User: Which surface of the Fic family protein from Providencia alcalifaciens does this 75-residue minibinder cover?

Target: MRDKKNLTVDMVKDFHRYVMLGALPKYCGLFRDHEVRVLGASFKPAQPWDIPGKVSALVDWFNQKSTTHPIENASIFHAAFDTIHPISDGNGRTGRLLMNYMLVKAGYWPVNIRYAEDRLRYYDALSEFNKTGKADALTTLVAKRAKDQLDYCIHIARQKDLVRLVGIER

Starting binder: HFFFSFFFSSERGRFLLSKLEELRKNGLEDAIEKIEKIADELVEKNIDPEEIFIILYAIARDIEWDLEDRRRRRR

Predicted structure:
């Protein structure tokens, strides 16, 4: 890993503020202070008094050296963050930003979880982690989309090289 | 707007600009304006360009997610 900068809890809070785009200015960058219920979920999000400790532990876990593949680590982080559910709104957006931050720091391009194609599989994978602690389904989806993104970047690069090589202007 | 041009001459910058052009083609000029304002703030704070790219891409992607979600609910 070329990046020596550790993830911090303050970065998690800042990322929440960024994804909210100015909405809810009094709550942006703050952990929730009340209980919430995730519609359709059988799990209970963290109690408010447990949130700081759980988020800190997740961040510490991520900052430890690991032999586990970066895609799996980023997927586990996202699923665990979603299970803790530490903010009142924007947990999905914040979790996806954090996951992509980790992926780009590991040398990948950001992945695109496609709403029309992946929505059910994505939510099922998050639910599976919450119920079983296993991130295999989410890791598989993220790996597939990371590969798709790499293939797209290679395609764009080859198009530019072909135009330069043969002198075709379009 | 010129902060975009000077910061995103790289491959990642051009990739982000392509994503923003997709939002423009879908009539989302107000969202683009908000993204540009955030970019200016991040530049003023000397945030690493790689982090700026990640943040702006994620915001643009989530706007697309919201549009698709609304379309399904309106059906």
């Amino acid at each position: 890993m070329r990046d020596k900068k550790n993830l911090t809890v303050d970065m998690v809070k800042d990322f929440h503020r960024y994804v909210m785009l100015g909405a809810l200015p009094k709550y942006c960058g703050l952990f929730r202070d009340h209980e919430v219920r995730v519609l359709g979920a059988s799990f209970k999000p963290a109690q408010p008094w447990d949130i700081p400790g759980k988020v800190s532990a997740l961040v510490d876990w991520f900052n430890q050296k690991s032999t586990t593949h970066p895609i799996e680590n980023a997927s586990i982080f996202h699923a665990a963050f979603d299970t803790i559910h530490p903010i009142s709104d924007g947990n999905g957006r914040t979790g996806r930003l954090l996951m992509n931050y980790m992926l780009v720091k590991a040398g990948y391009w950001p992945v695109n979880i496609r709403y029309a194609e992946d929505r059910l599989r994505y939510y099922d994978a998050l639910s599976e982690f919450n119920k079983t602690g296993k991130a295999d389904a989410l890791t598989t989806l993220v790996a597939k989309r990371a590969k798709d993104q790499l293939d797209y970047c290679i395609h764009i690069a080859r198009q530019k090289d072909l135009v330069r090589l043969v002198g075709i202007e379009r | 707007h010129f902060f975009f041009s000077f910061f995103f001459s790289s491959e990642r910058g051009r990739f982000l600009l392509s994503k923003l052009e997709e939002l423009r083609k879908n009539g989302l000029e107000d969202a683009i304006e908000k993204i540009e304002k955030i970019a200016d703030e991040l530049v003023e704070k000397n945030i690493d360009p790689e982090e700026i790219f990640i943040i702006l891409y994620a915001i643009a992607r989530d706007i697309e997610w919201d549009l698709e979600d609304r379309r399904r609910r309106r059906r």

Advisor: It covers several helices and an adjoining loop, mixing hydrophobic and charged side chains, mainly using its own helix 4. All structures and outcomes here are predictions, with no measured affinities behind them.

User: What do the binder mutations R14E, F15N and E51N do?

Advisor: The candidate ranks lower, and its placement is uncertain. It gives up binder F15's contact with target W109 and Y152, and E51's salt bridge to target K5. These losses may outweigh removing R14's positive charge near target K160.

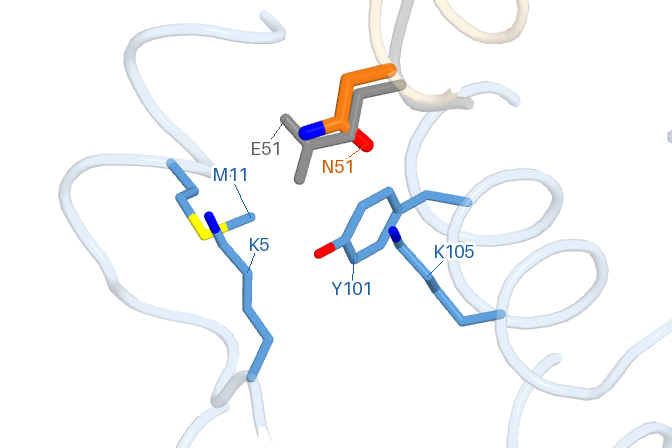
E51N beside target K5 and Y101, with the old side chain gray, the new orange and target residues blue. In every panel, a dashed line is a polar contact in that particular model; some don't hold up in repeat predictions, and the text doesn't count them.

User: What about L42S with E50K?

Advisor: Predicted affinity is far lower, with no reliable binding mode. Serine probably cannot replace leucine against target Y18, while lysine puts a positive charge beside target V104, near K105.

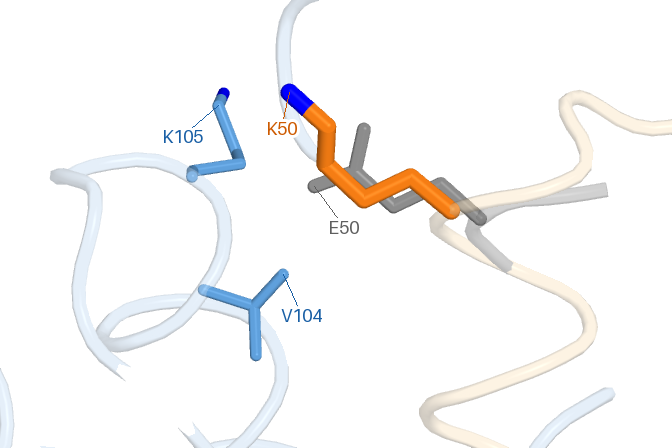
E50K with target V104 and K105.

User: And E50R, I59V and R72M?

Advisor: This set is predicted to be deleterious. Binder position 50 loses target V104, the smaller V59 keeps target L21 but loses Y18, and position 72 stops grazing the target. Reduced coverage may explain it.

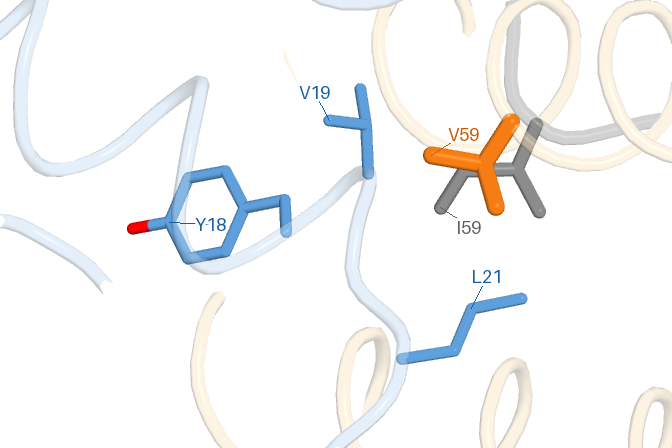
I59V with target Y18, V19 and L21.

User: How do E11K, I38L and L42Y fare?

Advisor: They are predicted to be neutral. Binder positions 11 and 38 only brush the target to begin with, and tyrosine at 42 meets target Y18 as leucine does. The parent sequence stays.

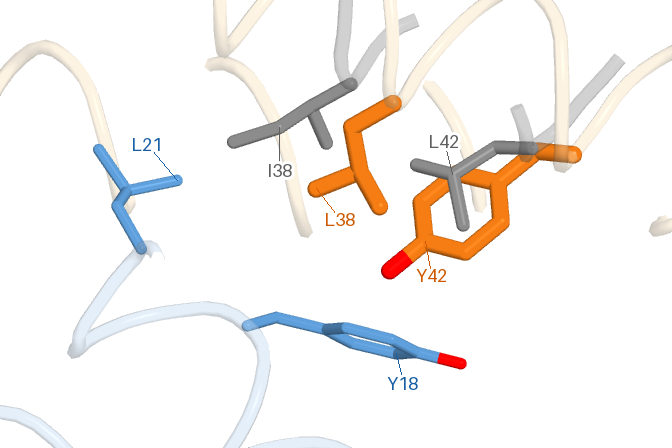
I38L and L42Y with target Y18 and L21.

User: What does I59H do?

Advisor: It ranks far higher and enters the parent sequence. Isoleucine in helix 4 rests against target Y18 and L21; histidine touches V19 and L21 and hydrogen-bonds to the backbone of Y18 and V19, plausibly satisfying exposed polar groups. The binder also shifts, its S18 gaining a hydrogen bond to target Y152.

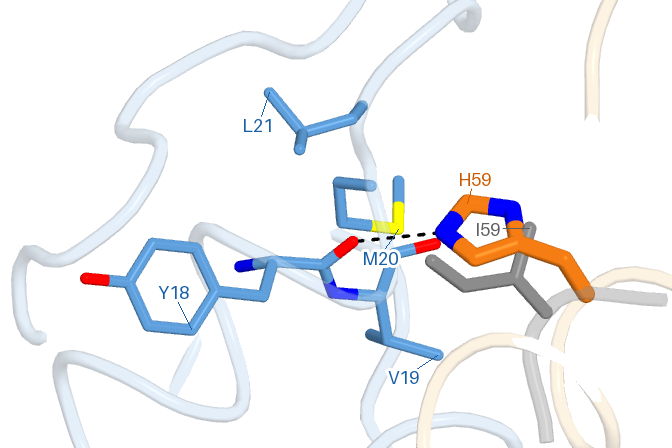
I59H with target Y18, V19 and L21.

User: What about E11S and F15D?

Advisor: The pair ranks far lower. S11 still touches target W109, but aspartate at 15 largely abandons the patch that phenylalanine fills between target W109, P110, Q149, Y152 and C153. A charge probably suits this mostly hydrophobic site poorly.

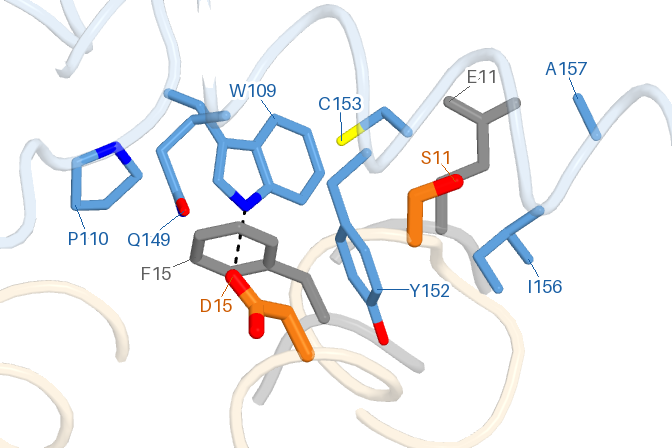
F15D and E11S with target W109, P110 and Y152.

User: And K19N, L42M and Y57K?

Advisor: Predicted affinity falls sharply, and the pose is unresolved. Binder K19 only grazes the target and methionine keeps 42 hydrophobic, so one suspect is losing Y57, which lies against target P110 and hydrogen-bonds to Q149.

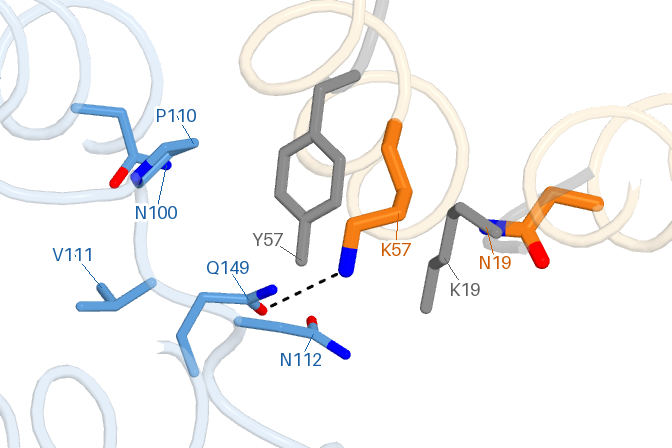
Y57K and K19N with target P110, N112 and Q149.

User: How about F8W, I38G and I55R?

Advisor: These are predicted to be strongly deleterious, leaving no dependable pose. Binder F8 is peripheral, but glycine removes the side chain touching target L21 and may loosen helix 3. Arginine brings charge where I55 nestles among target F15, Y18 and L97.

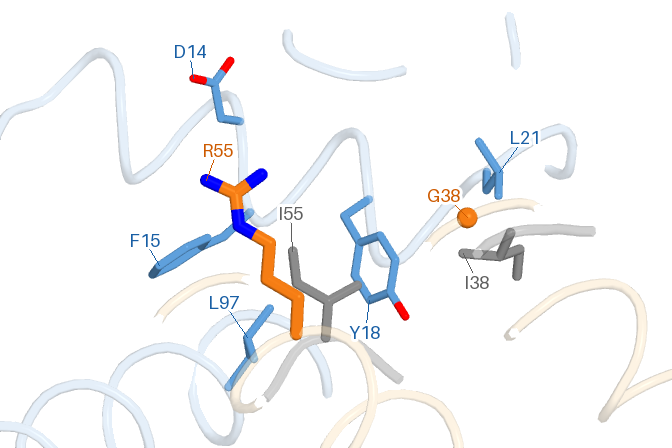
I55R and I38G with target F15, Y18, L21 and L97.

User: What of I54F, I55L and A58W?

Advisor: The candidate ranks far lower and cannot be placed reliably. All three original helix 4 residues touch target L97, so adding aromatic rings may overcrowd the interface.

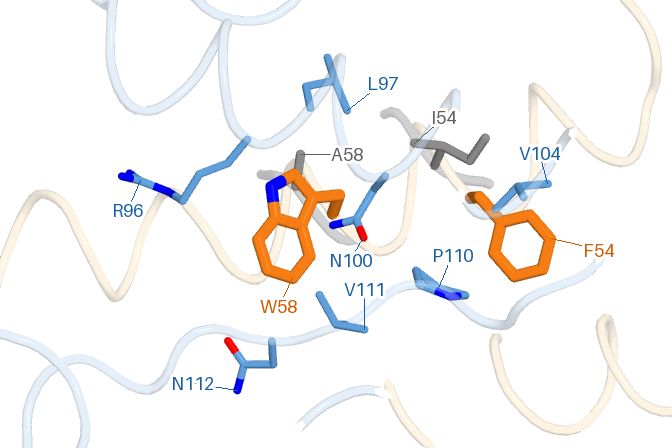
I54F and A58W with target L97, N100 and V104.

User: And F15L, Y57N and D69A?

Advisor: Predicted affinity is lower. Leucine keeps target W109 and Y152 but covers less. Hydrogen bonds disappear from binder 57 to target Q149, 69 to Y115, and 61 to N112, which may account for the decline.

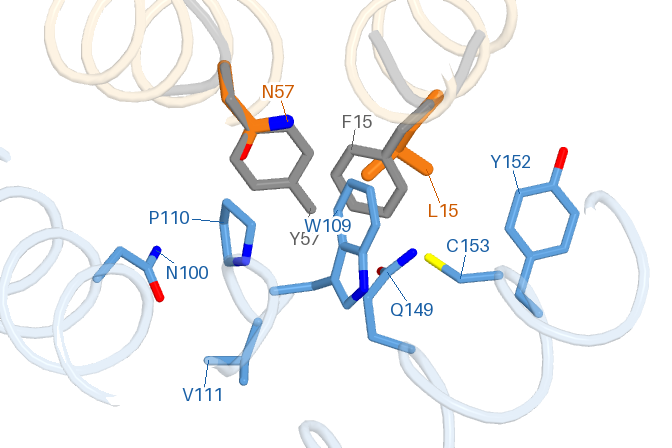
F15L and Y57N with target W109, P110, Q149 and Y152.

User: What about R14I with F15L?

Advisor: This pair ranks higher and is carried forward. In helix 2, isoleucine reaches target I156 and K160, where arginine has no stable contact. Leucine retains target W109, P110, Q149 and Y152, so the previous decline more likely comes from Y57N or D69A.

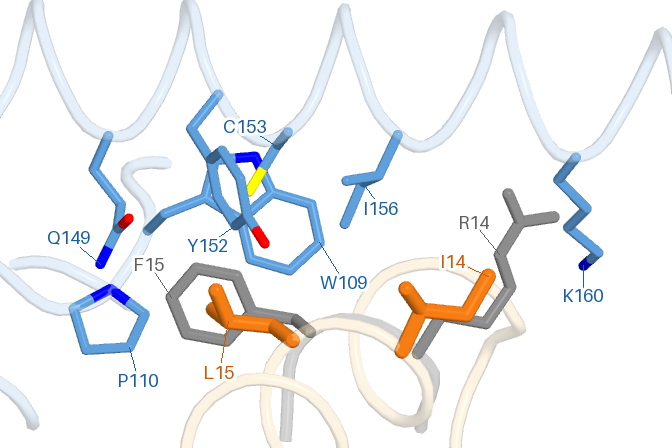
F15L and R14I with target W109, Y152, I156 and K160.

User: What does I55W do?

Advisor: It is predicted to be highly deleterious, with no trustworthy pose. The space isoleucine occupies among target F15, Y18 and L97 seems too small for tryptophan.

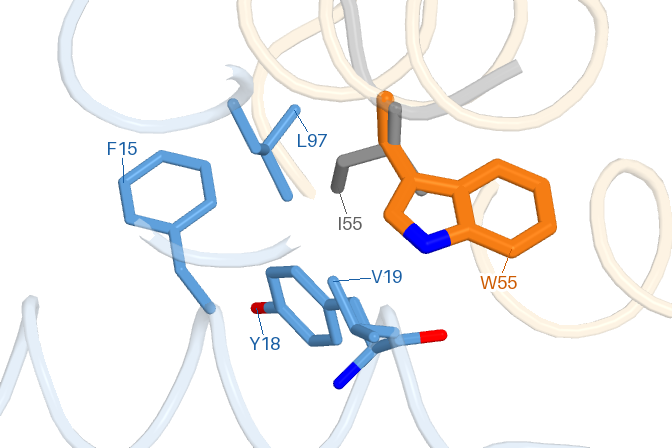
I55W with target F15, Y18 and L97.

User: And S10D, I54V and D66Y?

Advisor: Together they rank far lower. Binder position 10 has no steady contact either way, and valine loses target N100. Tyrosine removes D66's salt bridge to target R93, and binder R72 loses its contacts with target Y115 and R119.

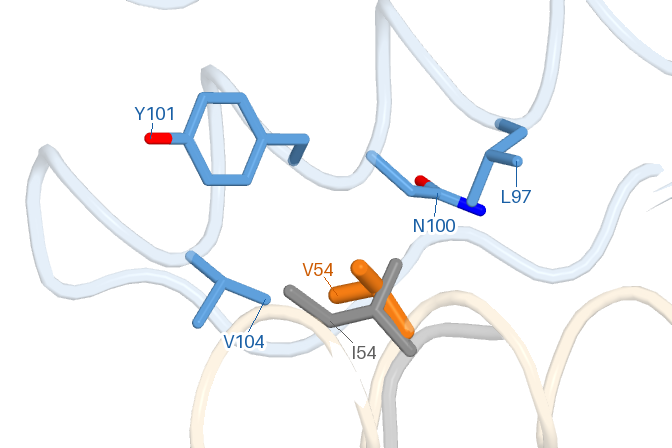
I54V with target L97, N100, Y101 and V104.

User: How does L42I fare?

Advisor: Predicted affinity is much lower. This helix 3 side chain moves from target Y18 to L21, and binder H59 loses its hydrogen bond to target V19. Since tyrosine appears tolerated here, isoleucine's branching near the backbone may be the problem.

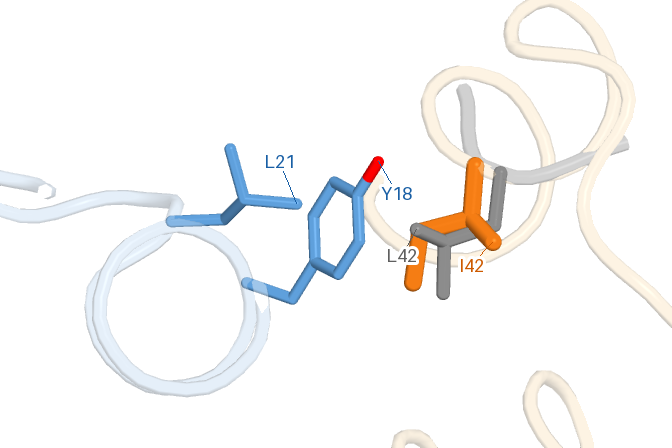
L42I with target Y18 and L21.

User: What about I54V, A58Q and E64Q?

Advisor: The set is predicted to be beneficial and becomes the parent sequence. Alanine at 58 touches only target L97; glutamine also reaches R96 and hydrogen-bonds to N100. Valine keeps isoleucine's partners, Q64 has no steady contact, and binder Y57 gains a hydrogen bond to target V111's backbone. Q58 is a plausible but unisolated contributor, and valine's presence makes D66Y the likelier cause of the earlier drop.

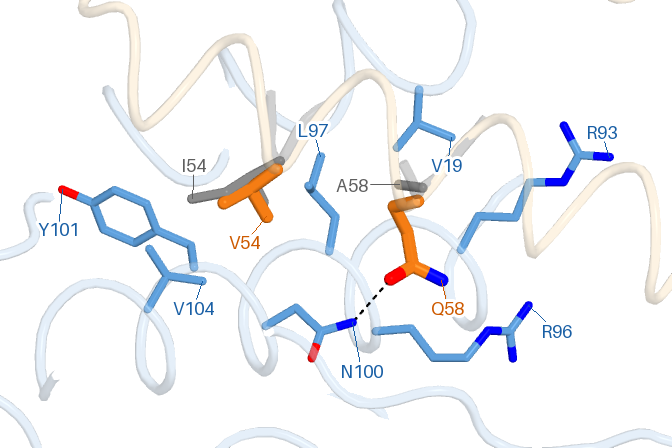
I54V and A58Q with target R96, L97, N100 and V104.

User: And I14R?

Advisor: It ranks about the same, so the parent sequence stays. Arginine now lies against target I156 and K160 as isoleucine does, suggesting that the earlier paired gain may owe more to F15L.

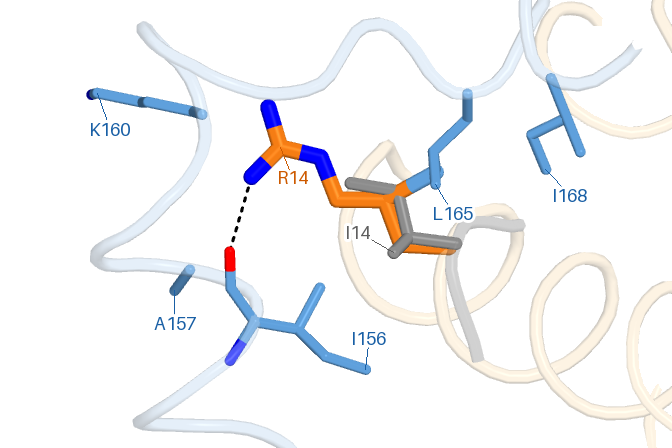
I14R with target I156 and K160.

User: Which design is best overall?

Advisor: The one carrying R14I, F15L, I54V, A58Q, I59H and E64Q. It ranks far higher than the start, with a confidently predicted interface.

Final binder: HFFFSFFFSSERGILLLSKLEELRKNGLEDAIEKIEKIADELVEKNIDPEEIFVILYQHARDIQWDLEDRRRRRR

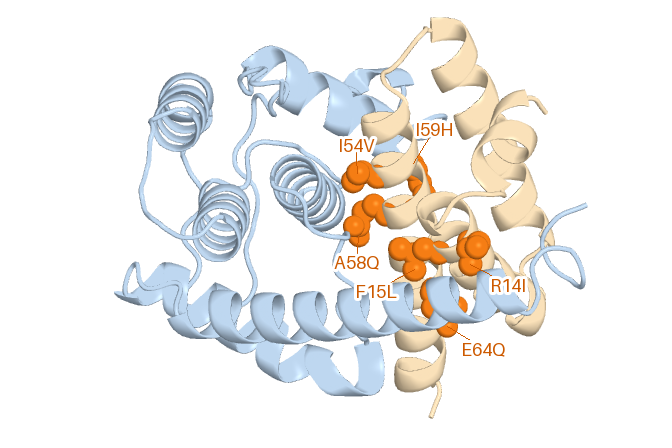
The final complex, with the target pale blue, the binder pale orange and side chains differing from the start as orange spheres.

User: What does this target want from a binder?

Advisor: The predictions favor compact hydrophobic residues at binder 54 and 55 against target L97, leucine at 15 against W109 and Y152, and leucine or perhaps tyrosine at 42 against Y18. Around these, they favor hydrogen bonders: histidine at 59 for target Y18's backbone and, less certainly, tyrosine at 57 for V111 and Q149 and glutamine at 58 for N100. Binder E51, D62 and D66 complement target K5, R96 and R93, while binder W65 covers target I113 through Y115, though these are never changed alone.

The predictions disfavor tryptophan at 55 and isoleucine at 42. Combined mutations also caution against charge at 15 or 55, positive charge at 50, bulky rings at 54 and 58, and losing Y57 or D66.